The binder covered a patch of acylphosphatase where a glycine-containing loop, a helix and neighbouring strands meet the end of the chain, a surface mixing several arginines with exposed nonpolar side chains.

Target sequence: MTGLTRIHAVVTGRVQGVGFRWATLETAERLGLAGWVRNRADGSVELEAQGSPAALDQLRAFLAEGPSWARVDGVAVEERAVREGDAGFTVR

Starting minibinder, 87 residues: GEEALRAARFFARLFLRMAVRGDRRRAFFYSDNLNAIKYAIRDSSLSPEVRRRLRRGFREIIREALRELKRKVDDPDLIRDLEQLIR

The binder met this patch with its second and fourth helices. All structures and binding effects described here were computed, not measured.

## Variant 1: positions 32, 35 and 84

The binder mutations were aspartate 32 to serine, asparagine 35 to glutamine and glutamine 84 to methionine. On helix 2, Asp32 had formed a salt bridge with target Arg21, while Asn35 grazed target Gln16, Gly17 and Asn39. On helix 4, Gln84 had hydrogen-bonded to the target's Asn39 backbone and rested against Arg40 and Ala41.

The prediction was a large regression from the starting design. No reliable binding pose emerged; losing the salt bridge may have contributed.

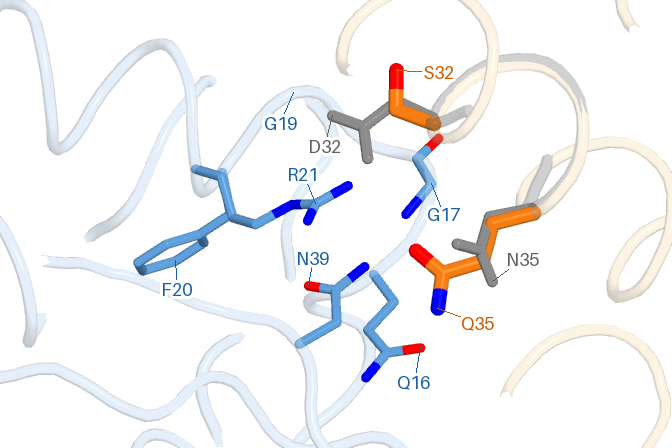
Aspartate 32 to serine and asparagine 35 to glutamine, overlaid on the earlier pose, with old side chains gray, new ones orange and target residues, including Gln16, Arg21 and Asn39, blue. In every panel, a dashed line is a polar contact in that particular model; the discussion ignores those that don't recur across predictions.

## Variant 2: positions 25, 39 and 81

Arginine 25 went to glycine, tyrosine 39 to phenylalanine and aspartate 81 to leucine. On helix 2, Arg25 had lain against target Trp22 and Leu25 while pairing with Glu29, and Tyr39 had touched target Gln16. Asp81, on helix 4, had paired with target Arg21.

The predicted outcome was a steep decline, and the binder could not be placed confidently. Removing two salt bridges and putting flexible glycine in a helix were plausible causes.

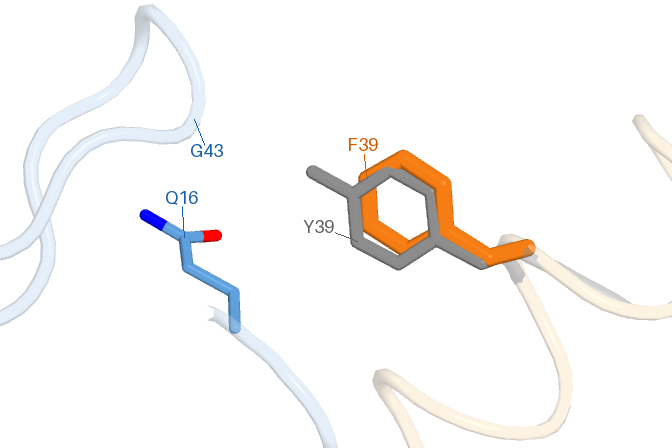
Tyrosine 39 to phenylalanine, overlaid on the earlier pose, near target Gln16 and Gly43.

## Variant 3: position 84

Consider glutamine 84 to isoleucine, at the residue hydrogen-bonded to the target's Asn39 backbone. It helped predicted binding and became the running best. Isoleucine lay against target Asn39, Arg40 and Ala41, suggesting that nonpolar packing was worth more here than the hydrogen bond.

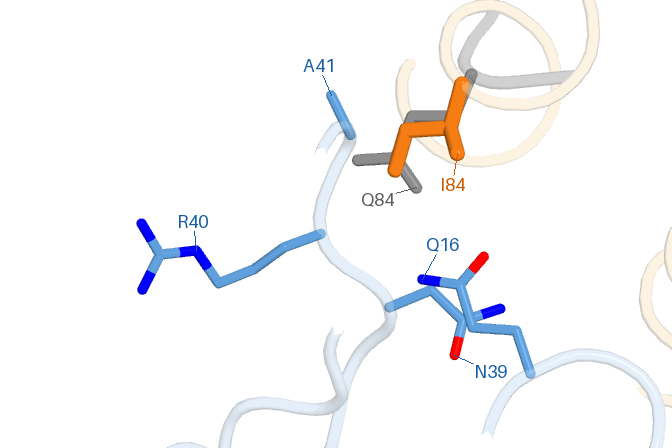
Glutamine 84 to isoleucine, beside target Asn39, Arg40 and Ala41.

## Variant 4: positions 48, 60 and 84

This variant combined proline 48 to glutamate, glutamate 60 to arginine and isoleucine 84 to glutamine. The first two sat on helix 3 without stable target contacts; Ile84 had covered target Asn39 through Ala41.

Put simply, the binder was predicted to stick less tightly. Gln84 regained its hydrogen bond and touched target Ala41 but lost the Arg40 packing, so undoing the earlier gain was the likely cause.

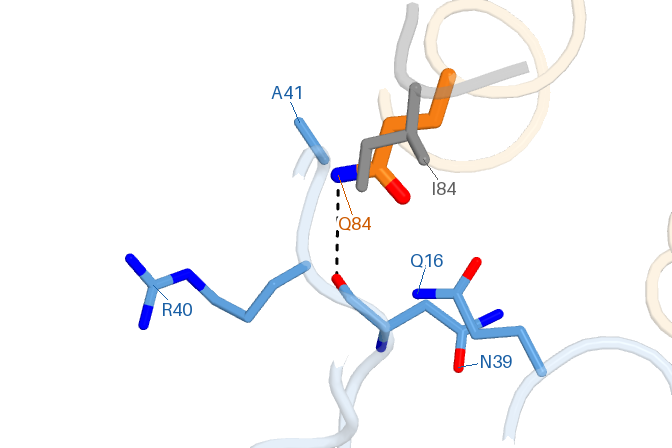
Isoleucine 84 to glutamine, beside target Asn39, Arg40 and Ala41.

## Variant 5: position 48

Proline 48, outside the interface, went to glutamate alone. All told, this variant bound about the same in the model and was not kept. Glu48 also made no lasting contact.

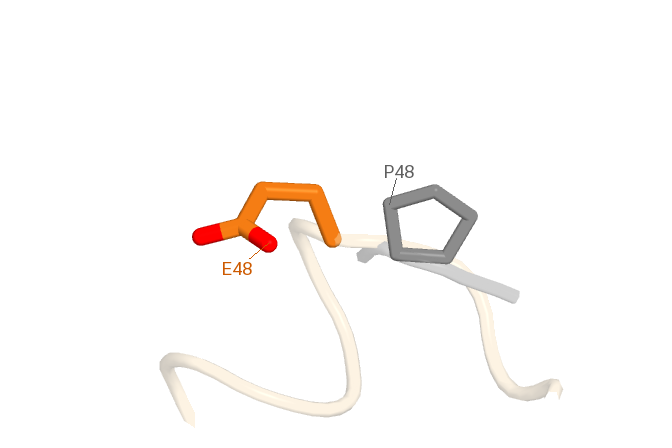
Proline 48 to glutamate, with no target residue close enough to draw.

## Variant 6: positions 28 and 35

Phenylalanine 28 went to isoleucine and asparagine 35 to arginine. Phe28, on helix 2, had rested against target Val91 and Arg92, whereas Asn35 only brushed the target.

The computed result fell far below the running best, with no trustworthy pose. Either losing the ring or adding positive charge near an arginine-rich surface could have been responsible.

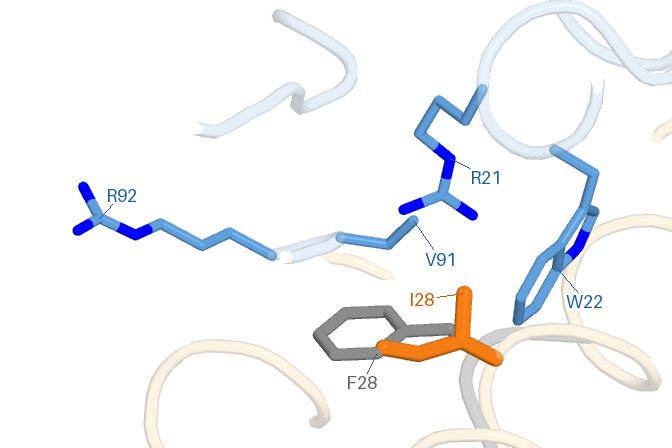
Phenylalanine 28 to isoleucine, among target Arg21, Trp22, Val91 and Arg92.

## Variant 7: position 80

Arginine 80, on helix 4 near the like-charged target Arg38, was changed to glutamate. The outcome was a decline in predicted binding. Glu80 scarcely reached Arg38; perhaps the shorter side chain could not exploit its complementary charge.

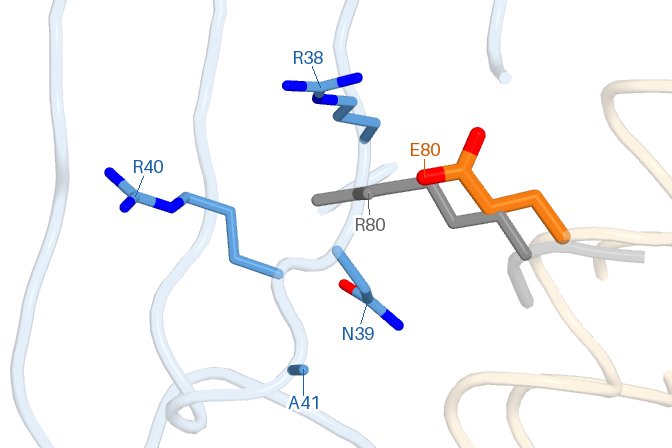
Arginine 80 to glutamate, near target Arg38, Asn39 and Arg40.

## Variant 8: position 26

Take arginine 26 to alanine, at a helix 2 position lacking persistent target contact. It left predicted binding essentially unchanged and was not carried forward. Alanine made no steady contact either, consistent with a position outside the binding face.

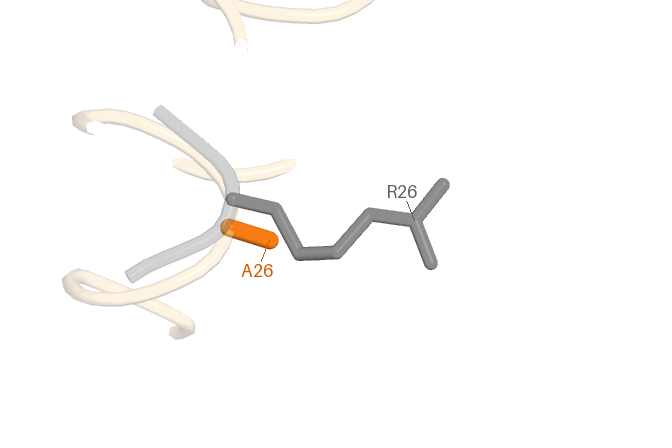
Arginine 26 to alanine, with no target residue close enough to draw.

## Variant 9: position 28

Phenylalanine 28 to glutamate replaced the ring lying against target Val91 and Arg92. In short, the binder was expected to stick far less tightly. No dependable pose was found, suggesting that negative charge could not replace nonpolar packing, even beside arginines.

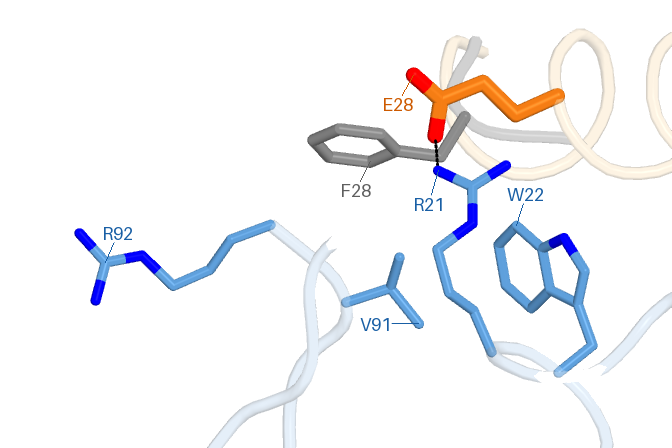
Phenylalanine 28 to glutamate, among target Arg21, Trp22, Val91 and Arg92.

## Variant 10: position 28

Phenylalanine 28 to glutamine exchanged the same ring for a neutral amide. Overall, the modelled variant bound much more weakly. Gln28 touched target Trp22 instead of Val91 and Arg92, and binder Phe29 lost its own Trp22 contact. A new hydrogen bond from binder Asn35 to target Gln16 apparently could not compensate.

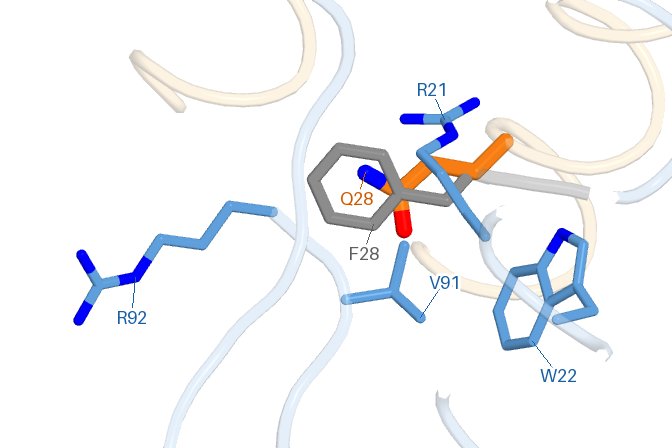
Phenylalanine 28 to glutamine, among target Arg21, Trp22, Val91 and Arg92.

## Variant 11: positions 28 and 84

Phenylalanine 28 to histidine and isoleucine 84 to alanine altered the residues covering target Val91 and Arg92, and Asn39 through Ala41, respectively. The prediction was a large regression from the running best, without a convincing pose. A more polar ring and a shortened side chain may both have cost packing.

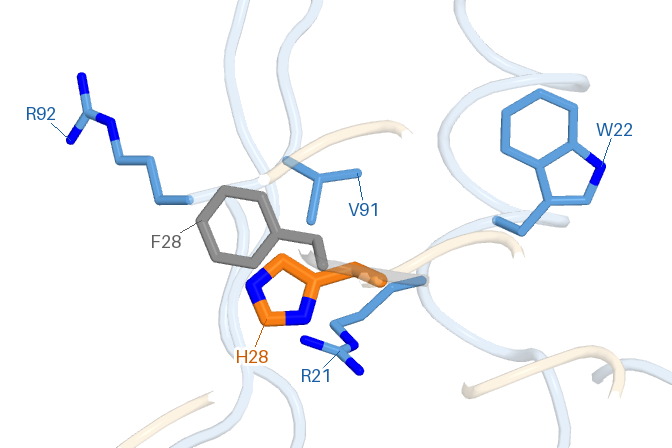
Phenylalanine 28 to histidine, among target Arg21, Trp22, Val91 and Arg92.

## Variant 12: positions 35 and 77

Asparagine 35 went to tyrosine and aspartate 77 to tryptophan. Asn35 had skimmed target Gln16, Gly17 and Asn39; Asp77, on helix 4, had touched target Arg92.

The predicted outcome was a large improvement, and both mutations joined the running best. Tyr35 settled against target Gln16 and Asn39, and Trp77 against Arg92. Binder Tyr39 gained a hydrogen bond to target Gln16, although Ile84 lost contact with target Asn39. The larger rings probably filled the interface better, but their contributions were not separated.

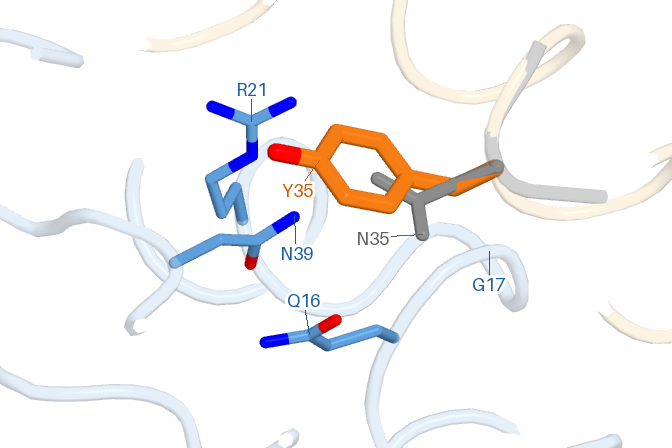
Asparagine 35 to tyrosine, near target Gln16, Gly17 and Asn39.

## Variant 13: positions 25, 29 and 77

Consider arginine 25 to isoleucine, phenylalanine 29 to isoleucine and tryptophan 77 to arginine. Arg25 had engaged target Trp22, Leu25 and Glu29; Phe29, a turn away, had touched Trp22; and Trp77 had covered target Arg92.

Together they hurt predicted binding badly. The packing partners remained, but the Glu29 salt bridge disappeared and Arg77 brought like charge against Arg92, suggesting an electrostatic penalty.

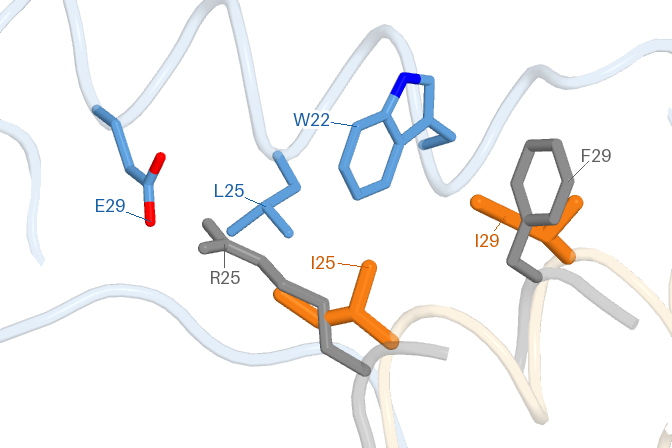
Arginine 25 and phenylalanine 29 each to isoleucine, facing target Trp22, Leu25 and Glu29.

## Variant 14: positions 77 and 81

Tryptophan 77, against target Arg92, went to tyrosine, and aspartate 81, paired with target Arg21, went to tryptophan. Put simply, the binder was predicted to hold far less tightly. Its placement was uncertain, but replacing a salt bridge with a bulky ring seemed the likelier cause.

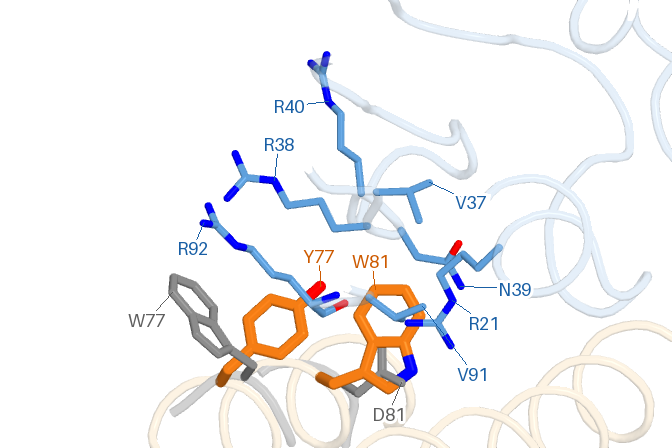
Tryptophan 77 to tyrosine and aspartate 81 to tryptophan, overlaid on the earlier pose, near target Arg21, Arg38 and Arg92.

## Variant 15: positions 39, 77 and 87

The mutations were tyrosine 39 to leucine, tryptophan 77 to aspartate and arginine 87, at the binder's tail, to asparagine. The old residues had contacted target Gln16, Arg92 and Ala41, respectively.

All told, the modelled variant bound more weakly. Leu39 touched target Arg14 instead of Gln16, Asp77 still met Arg92, and Asn87 let go of Ala41. Binder Asp32 traded packing on target Gly17 for a salt bridge with Arg21. Losing the Gln16 hydrogen bond was one plausible cost.

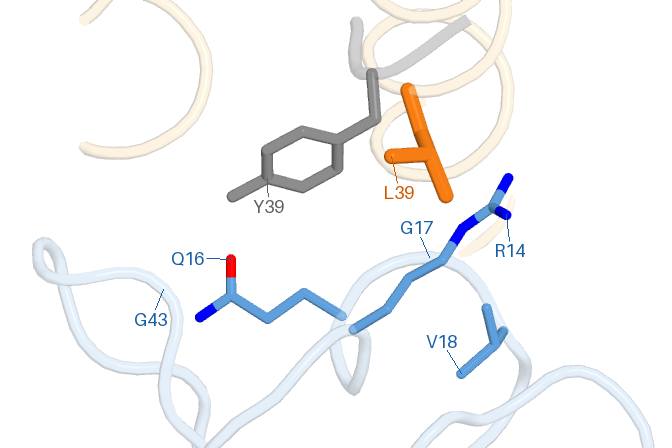
Tyrosine 39 to leucine, near target Arg14, Gln16 and Gly17.

## Variant 16: position 77

Tryptophan 77, resting on target Arg92, went to glutamate. The prediction was about level with the running best, so tryptophan stayed. Glu77 kept the packing and added a salt bridge to Arg92. Either that offset the lost ring, or the ring had contributed little.

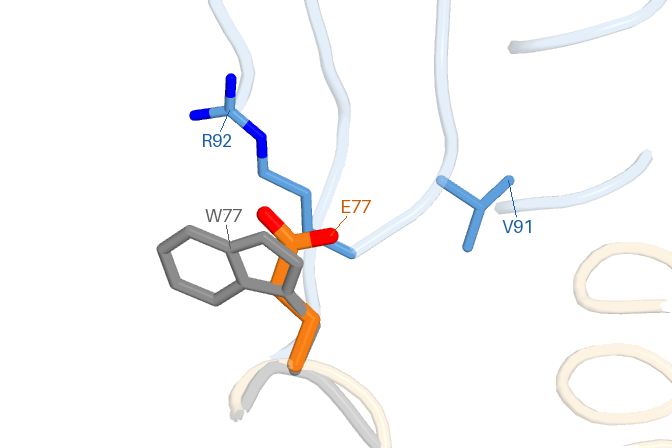
Tryptophan 77 to glutamate, beside target Val91 and Arg92.

## Variant 17: position 28

Phenylalanine 28, against target Val91 and Arg92, was changed to tryptophan. The outcome was a decline in computed binding. Trp28 kept both partners and added target Arg21, so the contacts alone did not explain it; the larger ring may have fitted less comfortably.

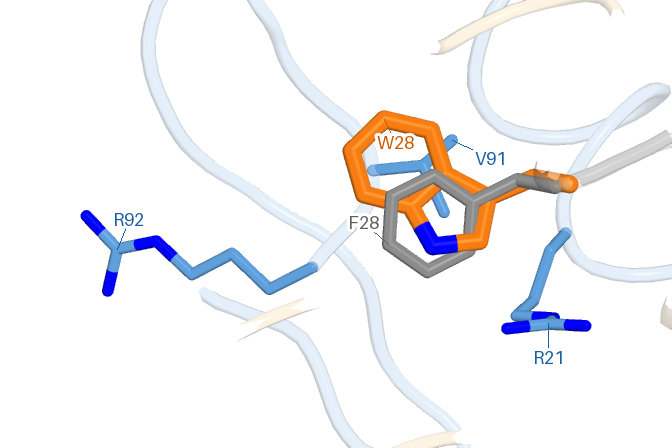
Phenylalanine 28 to tryptophan, among target Arg21, Val91 and Arg92.

## Variant 18: positions 17, 29 and 87

Take arginine 17 to glutamate, phenylalanine 29 to valine and arginine 87 to proline. Binder Arg17, on helix 1, had no stable contact, while Phe29 touched target Trp22 and Arg87 touched target Ala41.

The combination helped predicted binding and was kept. Val29 still met Trp22, while Glu17 and Pro87 made no lasting contacts. The contacts did not explain the gain, though reduced positive charge may have suited this arginine-rich site.

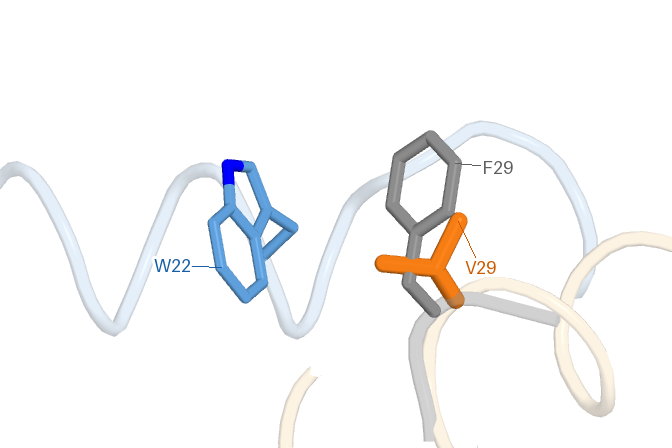
Phenylalanine 29 to valine, beside target Trp22.

## The overall best and what the target favored

Variant 18 was the overall best, with a confidently modelled interface and predicted binding far better than the start. It carried Glu17, Val29, Tyr35, Trp77, Ile84 and Pro87.

Final sequence: GEEALRAARFFARLFLEMAVRGDRRRAFVYSDNLYAIKYAIRDSSLSPEVRRRLRRGFREIIREALRELKRKVDDPWLIRDLEILIP

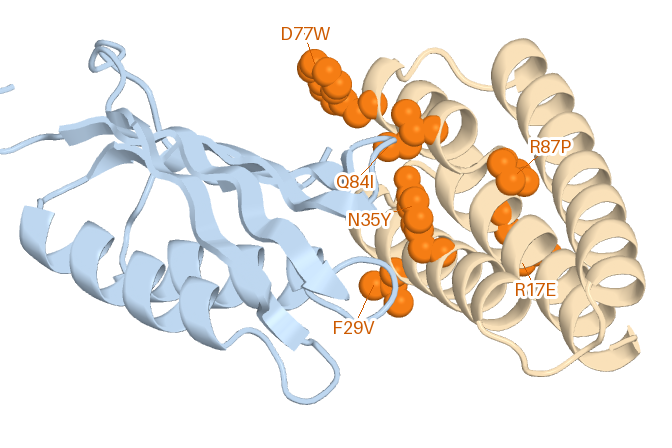
The final complex, with the target pale blue, the binder pale orange and side chains differing from the start as orange spheres.

On binder helix 2, the predictions most clearly favored phenylalanine at 28 against target Val91 and Arg92; polar replacements cost heavily, and even tryptophan fell short. With less direct evidence, they favored arginine at 25 to reach target Glu29, a nonpolar residue at 29 against target Trp22, and tyrosines at 35 and 39 around target Gln16. In the final model, binder Asp32 hydrogen-bonded to the target's Gly17 and Gly19 backbone, and binder Ser31 to target Arg21.

On helix 4, they favored isoleucine at 84 against target Arg40 and Ala41, and probably aspartate at 81 for target Arg21. Position 77 accepted tryptophan or glutamate. Arg80, which finally lay against target Arg38 and hydrogen-bonded to the Asn39 backbone, was preferred to glutamate. The predictions thus argued against stripping nonpolar packing, removing the salt bridges at 25 and 81, or reversing a charge merely because a like charge sat nearby.